Biochemist: Which surface of the target does this minibinder cover?

Structural biologist: A patch made mostly of loops, with some helix and strand, on a Knr4/Smi1-like domain-containing protein from Paenibacillus. The binder meets it with helices 1 and 4.

Biochemist: Here is the target sequence: MSKLITASLEALKKVIYNNKNFSIQRNLGFQLTCRFSFSKPVLLKEIKDFEAETELKLPEDYKFFLSLHNGMELYKDVEESAPHWHIFGVDEILDALEKFPTPEHVYVIAKFSETLICVNSDYVKQGRKDYLFDQSIYTSARDNGEPLNLSFELWLDRLLVSQGDQFWLWNGITPENLNKYFP

And the starting binder: SVRKALYKLREQLHEIVEKLQRNRKKEGINKAAEELKAVINDLRAVVEEHFPGVSWDFDLYLDKADKMKTVEESLKVLGEVVKFIQFLVNLS

How should I read the comparisons?

Structural biologist: The structures and the changes in binding are all computed predictions, not observations. Each round compares a variant of the binder with the parent, the best design so far.

Biochemist: What is the expected effect of p.Glu18His + p.Gly79Val + p.Val82Tyr?

Structural biologist: They are expected to diminish binding greatly, so the parent stays. In the parent, Glu18 on helix 1 forms a salt bridge with target Lys99. On helix 4, Val82 rests against target Tyr138, which Gly79 only grazes. The variant has no reliable docked arrangement, so its contacts are unknown, and this round alone cannot apportion the blame.

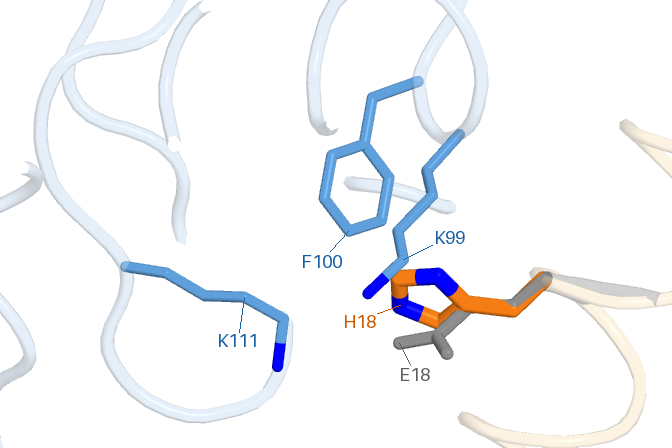
The p.Glu18His swap overlaid on the parent's pose, with the old side chain gray, the new one orange, and target Lys99, Phe100 and Lys111 blue. Dashes in these pictures mark polar contacts in a single prediction; some don't hold up in repeat predictions, and the text doesn't count them.

Biochemist: Is p.Gln21Lys expected to increase affinity?

Structural biologist: No, a large decrease is expected, and the swap is dropped. Gln21 on binder helix 1 lies against target Lys99 and Pro101, whereas the lysine variant cannot be placed with confidence. A positive charge beside target Lys99 plausibly causes repulsion.

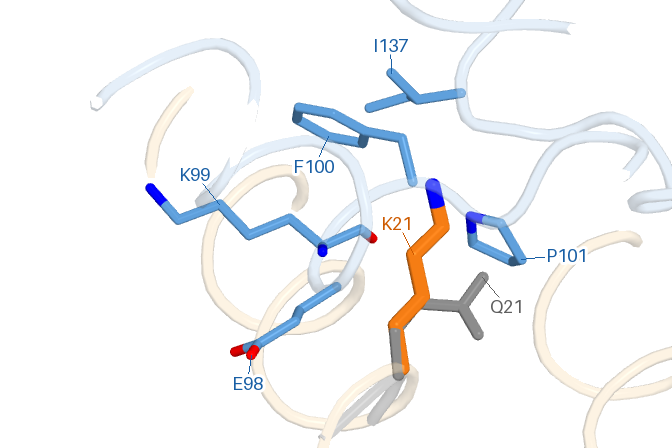
The p.Gln21Lys swap overlaid on the parent's pose, near target Lys99, Phe100 and Pro101.

Biochemist: Would the binder bind better or worse after p.Val82Tyr alone?

Structural biologist: Far worse, by prediction, so valine stays. Its contact with target Tyr138 gives way to an uncertain binding mode, perhaps because a large ring lacks room there. This swap could by itself account for the first round's result, though that does not clear the other two.

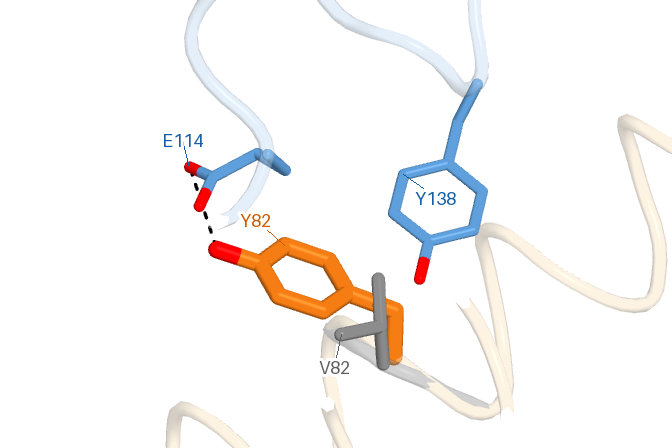
The p.Val82Tyr swap with target Glu114 and Tyr138.

Biochemist: What should p.Leu78Lys do to binding?

Structural biologist: It is predicted to weaken it sharply and is not kept. Leu78 on binder helix 4 also presses on target Tyr138, and with lysine no convincing complex emerges. I infer that the ring needs a nonpolar neighbour here, where burying a charge would be costly.

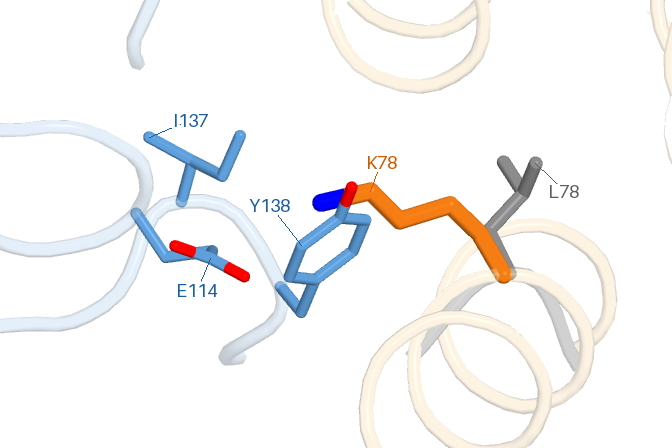
The p.Leu78Lys swap overlaid on the parent's pose, with target Glu114, Ile137 and Tyr138.

Biochemist: Is higher affinity expected from p.Gln21Asn + p.Glu72Lys + p.Lys76Gln?

Structural biologist: Yes, an increase is expected, and this becomes the parent. Binder Asn21 keeps glutamine's contacts with target Lys99 and Pro101 and adds a hydrogen bond to the Lys99 backbone. On helix 4, position 72 loses a faint touch on target Ser140, while 76 has no lasting contact before or after.

Elsewhere, binder Arg22 gains a salt bridge to target Glu98, and binder His14 leaves target Tyr138 and hydrogen-bonds to target Glu114. The shorter amide at 21 may be better placed to reach the backbone, but no swap here is isolated.

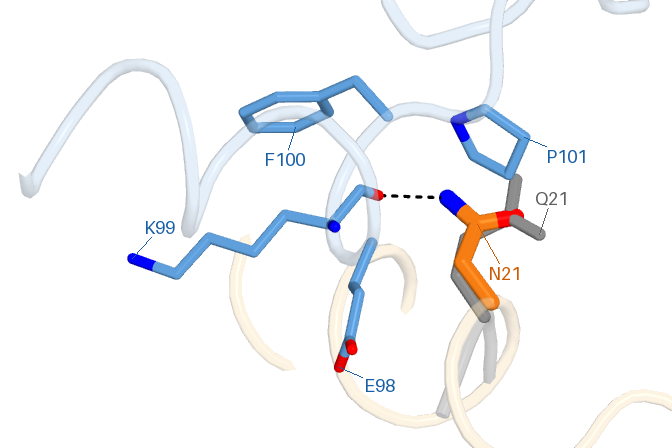
The p.Gln21Asn swap with target Glu98, Lys99, Phe100 and Pro101.

Biochemist: Better or worse after p.Ser1Lys?

Structural biologist: Much worse in the prediction, so serine stays. At the binder's N-terminus, Ser1 hydrogen-bonds to target Glu80. Lysine finds no steady partner, and the bridge from binder Arg22 to target Glu98 also goes. Those losses may contribute, and they show that a nearby opposite charge does not guarantee a salt bridge.

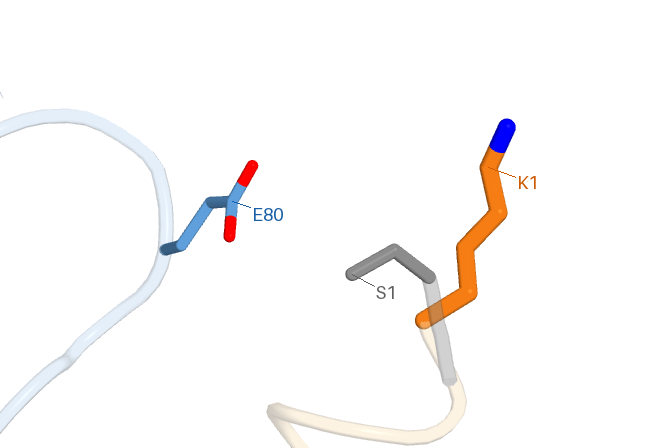
The p.Ser1Lys swap with target Glu80.

Biochemist: What effect is expected from p.Arg10Lys?

Structural biologist: It is expected to enhance binding and is carried forward. On binder helix 1, lysine keeps arginine's hydrogen bond to target Ser113 and salt bridge to target Glu114. Binder His14 gains a hydrogen bond to target Lys111, while binder Ser1 loses its bond to target Glu80, so that bond seems dispensable. The slimmer cation may let its neighbours settle better.

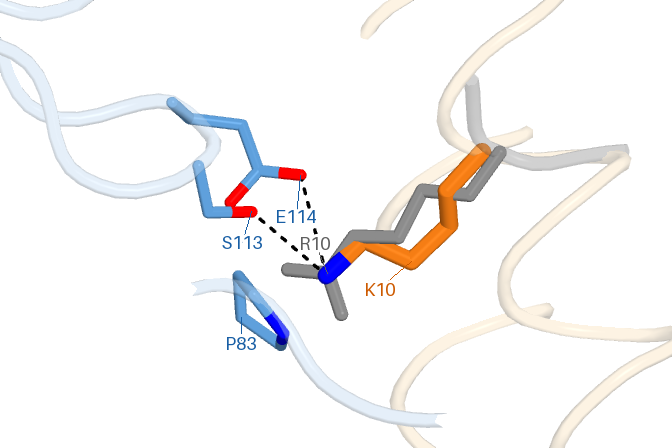
The p.Arg10Lys swap with target Pro83, Ser113 and Glu114.

Biochemist: Should p.Tyr7Met + p.Asn21Leu + p.Asn90Tyr raise affinity?

Structural biologist: No, a steep fall is expected, and the parent stands. Its Tyr7 on helix 1 lies along the target loop from Glu80 to Pro83, its Asn21 bonds to the backbone of target Lys99, and its Asn90 on helix 4 brushes target Leu28. The variant has no trustworthy placement. Methionine lacks the broad ring and a leucine side chain cannot hydrogen-bond, but any of the three could be responsible.

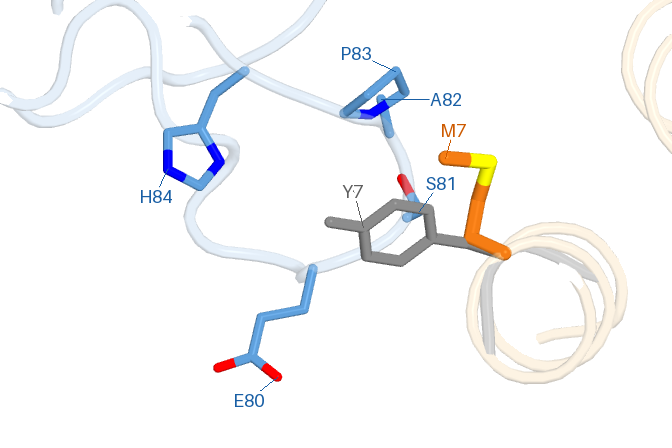
The p.Tyr7Met swap overlaid on the parent's pose, with target Glu80 through His84.

Biochemist: Would binding be better or worse with p.Lys4Gly?

Structural biologist: Worse, as modelled, so lysine is retained. Lys4 on binder helix 1 leans on target Glu80. With glycine, the backbone there and binder Ser1 both hydrogen-bond to Glu80, but binder Tyr7, His14 and Glu18 lose contacts with target Glu80, Lys111 and Phe100, respectively. Glycine may also loosen the helix.

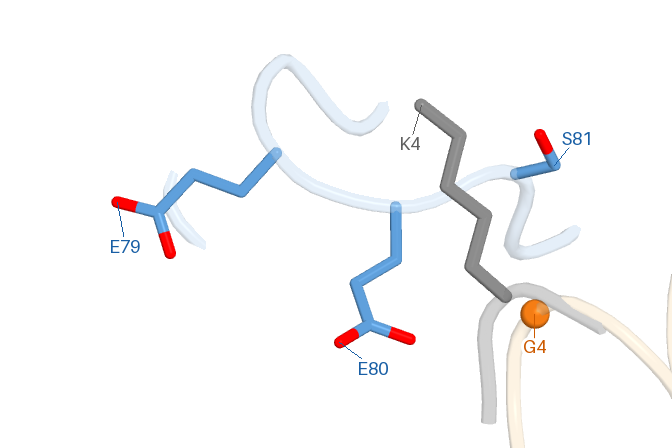
The p.Lys4Gly swap with target Glu79, Glu80 and Ser81.

Biochemist: What is the expected effect of p.Val82Asp?

Structural biologist: Stronger binding is expected, making this the parent. Valine on binder helix 4 touches target Glu114 and Tyr138. Aspartate stays against Tyr138 and adds a hydrogen bond to it, which apparently outweighs the like charge of Glu114 nearby. Unlike tyrosine, it offers a polar group with little bulk.

Binder His14 now rests on target Glu114, while binder Tyr7 loses its contact with target Glu80, and binder Lys10 and His14 lose their hydrogen bonds to target Ser113 and Lys111, respectively.

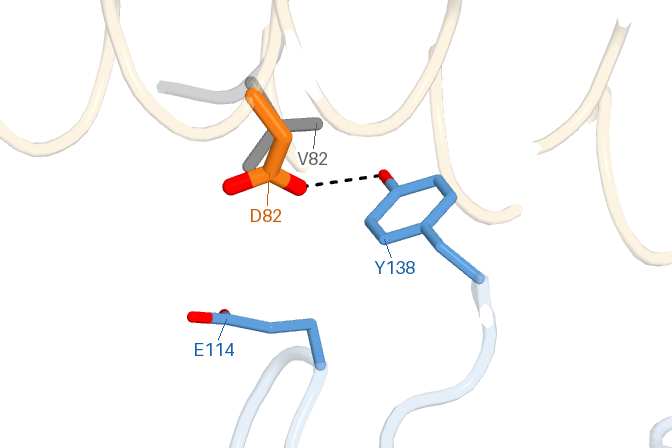
The p.Val82Asp swap with target Glu114 and Tyr138.

Biochemist: Is p.Phe87Leu expected to increase affinity?

Structural biologist: No, little change is expected, and the parent stays. Phe87 on binder helix 4 makes no persistent target contact. Leucine reaches target Pro183, but this peripheral touch seems to add little.

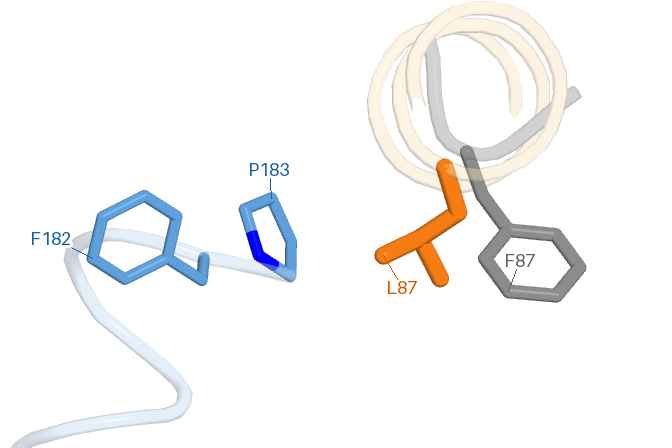
The p.Phe87Leu swap with target Phe182 and Pro183.

Biochemist: Better or worse after p.Asn21Phe + p.Leu78Val + p.Phe87Glu?

Structural biologist: Predicted binding is far worse, so none is kept. Binder Phe21 still meets target Pro101 but loses both packing and hydrogen bonding with target Lys99. Binder Val78 remains on target Tyr138 with a smaller side chain, and position 87 still has no steady partner. The loss at 21 is a reasonable suspect, though the swaps cannot be separated.

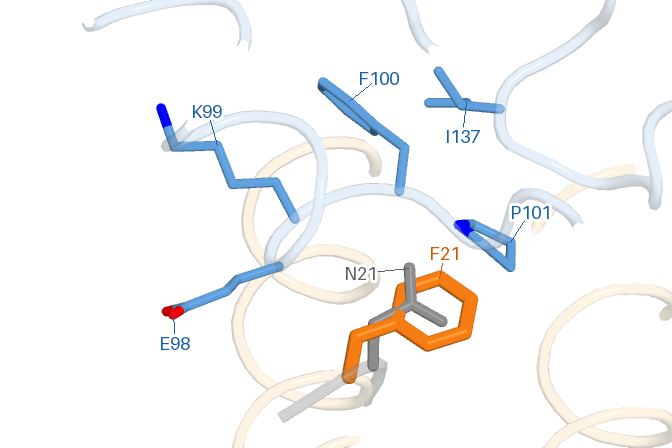
The p.Asn21Phe swap with target Lys99, Phe100 and Pro101.

Biochemist: How is p.Leu75Ile expected to affect binding?

Structural biologist: Essentially no effect is expected, and leucine stays. Either side chain on binder helix 4 sits against target Tyr138, suggesting some tolerance of shape. Binder Arg22 gains salt bridges to target Asp95 and Glu98, and binder Lys4 touches target Glu80, without evident benefit.

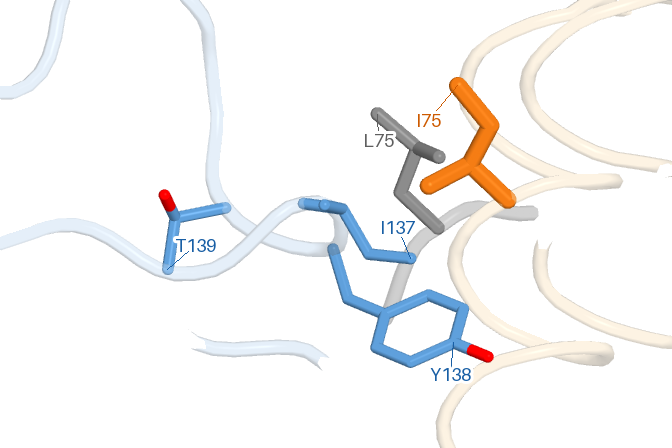
The p.Leu75Ile swap with target Ile137, Tyr138 and Thr139.

Biochemist: Should affinity rise with p.His14Leu + p.Leu78Ile + p.Phe87Tyr?

Structural biologist: No, a decrease is expected, and the parent holds. On binder helix 1, Leu14 keeps histidine's contacts with target Ser113, Glu114 and Ile137 and adds Tyr138. Binder Ile78 stays on that tyrosine, and binder Tyr87 reaches target Pro183. Binder Arg22 comes near the like charge of target Lys99, but otherwise the contacts do not explain the decline.

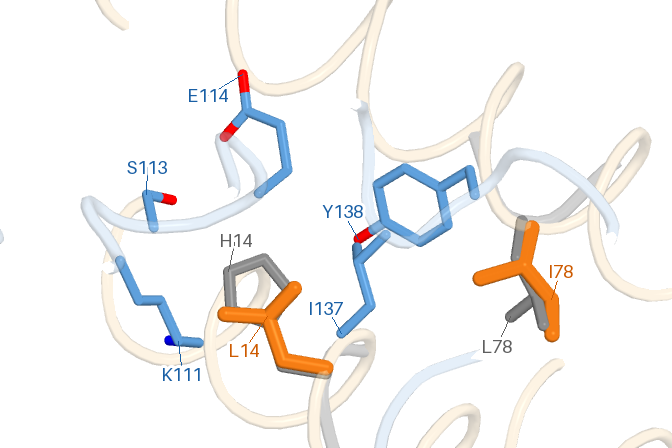
The p.His14Leu + p.Leu78Ile swaps with target Ser113, Glu114, Ile137 and Tyr138.

Biochemist: Would it bind better or worse after p.Lys25Ser?

Structural biologist: Neither; predicted binding is similar, and the parent is unchanged. Neither residue in this binder loop holds on to the target. Target Phe100 trades binder Glu18 for Asn21, and binder Leu75 meets target Pro101, apparently to no net effect.

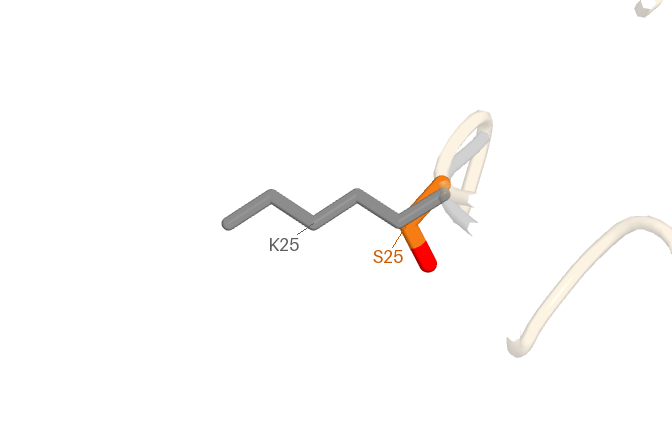
The p.Lys25Ser swap, with no target residue close enough to draw.

Biochemist: Which design comes out best overall?

Structural biologist: The one carrying p.Arg10Lys + p.Gln21Asn + p.Glu72Lys + p.Lys76Gln + p.Val82Asp. It is predicted to bind far better than the start, with a confidently modelled interface. Its sequence is: SVRKALYKLKEQLHEIVEKLNRNRKKEGINKAAEELKAVINDLRAVVEEHFPGVSWDFDLYLDKADKMKTVKESLQVLGEVDKFIQFLVNLS

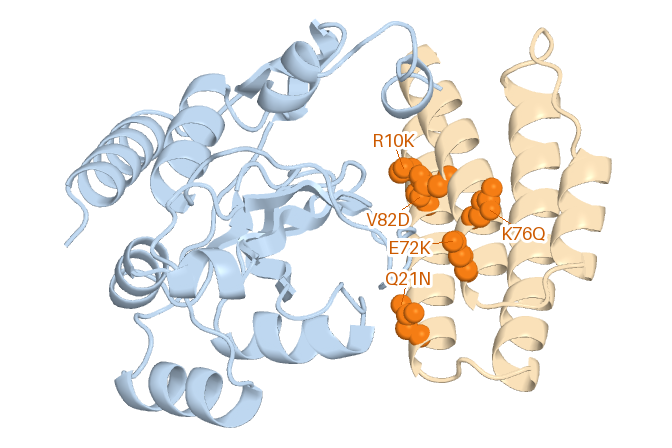
The whole final complex, with the target pale blue, the binder pale orange, and side chains that differ from the start as orange spheres.

Biochemist: So what does this target want from a binder?

Structural biologist: The predictions favor surrounding target Tyr138 with nonpolar binder residues, namely Val17, Leu78 and leucine or isoleucine at 75, plus a compact hydrogen-bonding partner, Asp82. On helix 1, they favor lysine over arginine at 10, facing target Glu114, and Lys4 over glycine.

Less certainly, since the evidence comes from combined swaps, they favor a short amide at binder position 21 for the backbone of target Lys99, an aromatic Tyr7 along target Ser81 to Pro83, and His14 against target Ser113, Glu114 and Ile137. They argue against lysine at binder positions 1, 21 or 78 and a bulky ring at 82, while the single swaps at 25 and 87 make little predicted difference.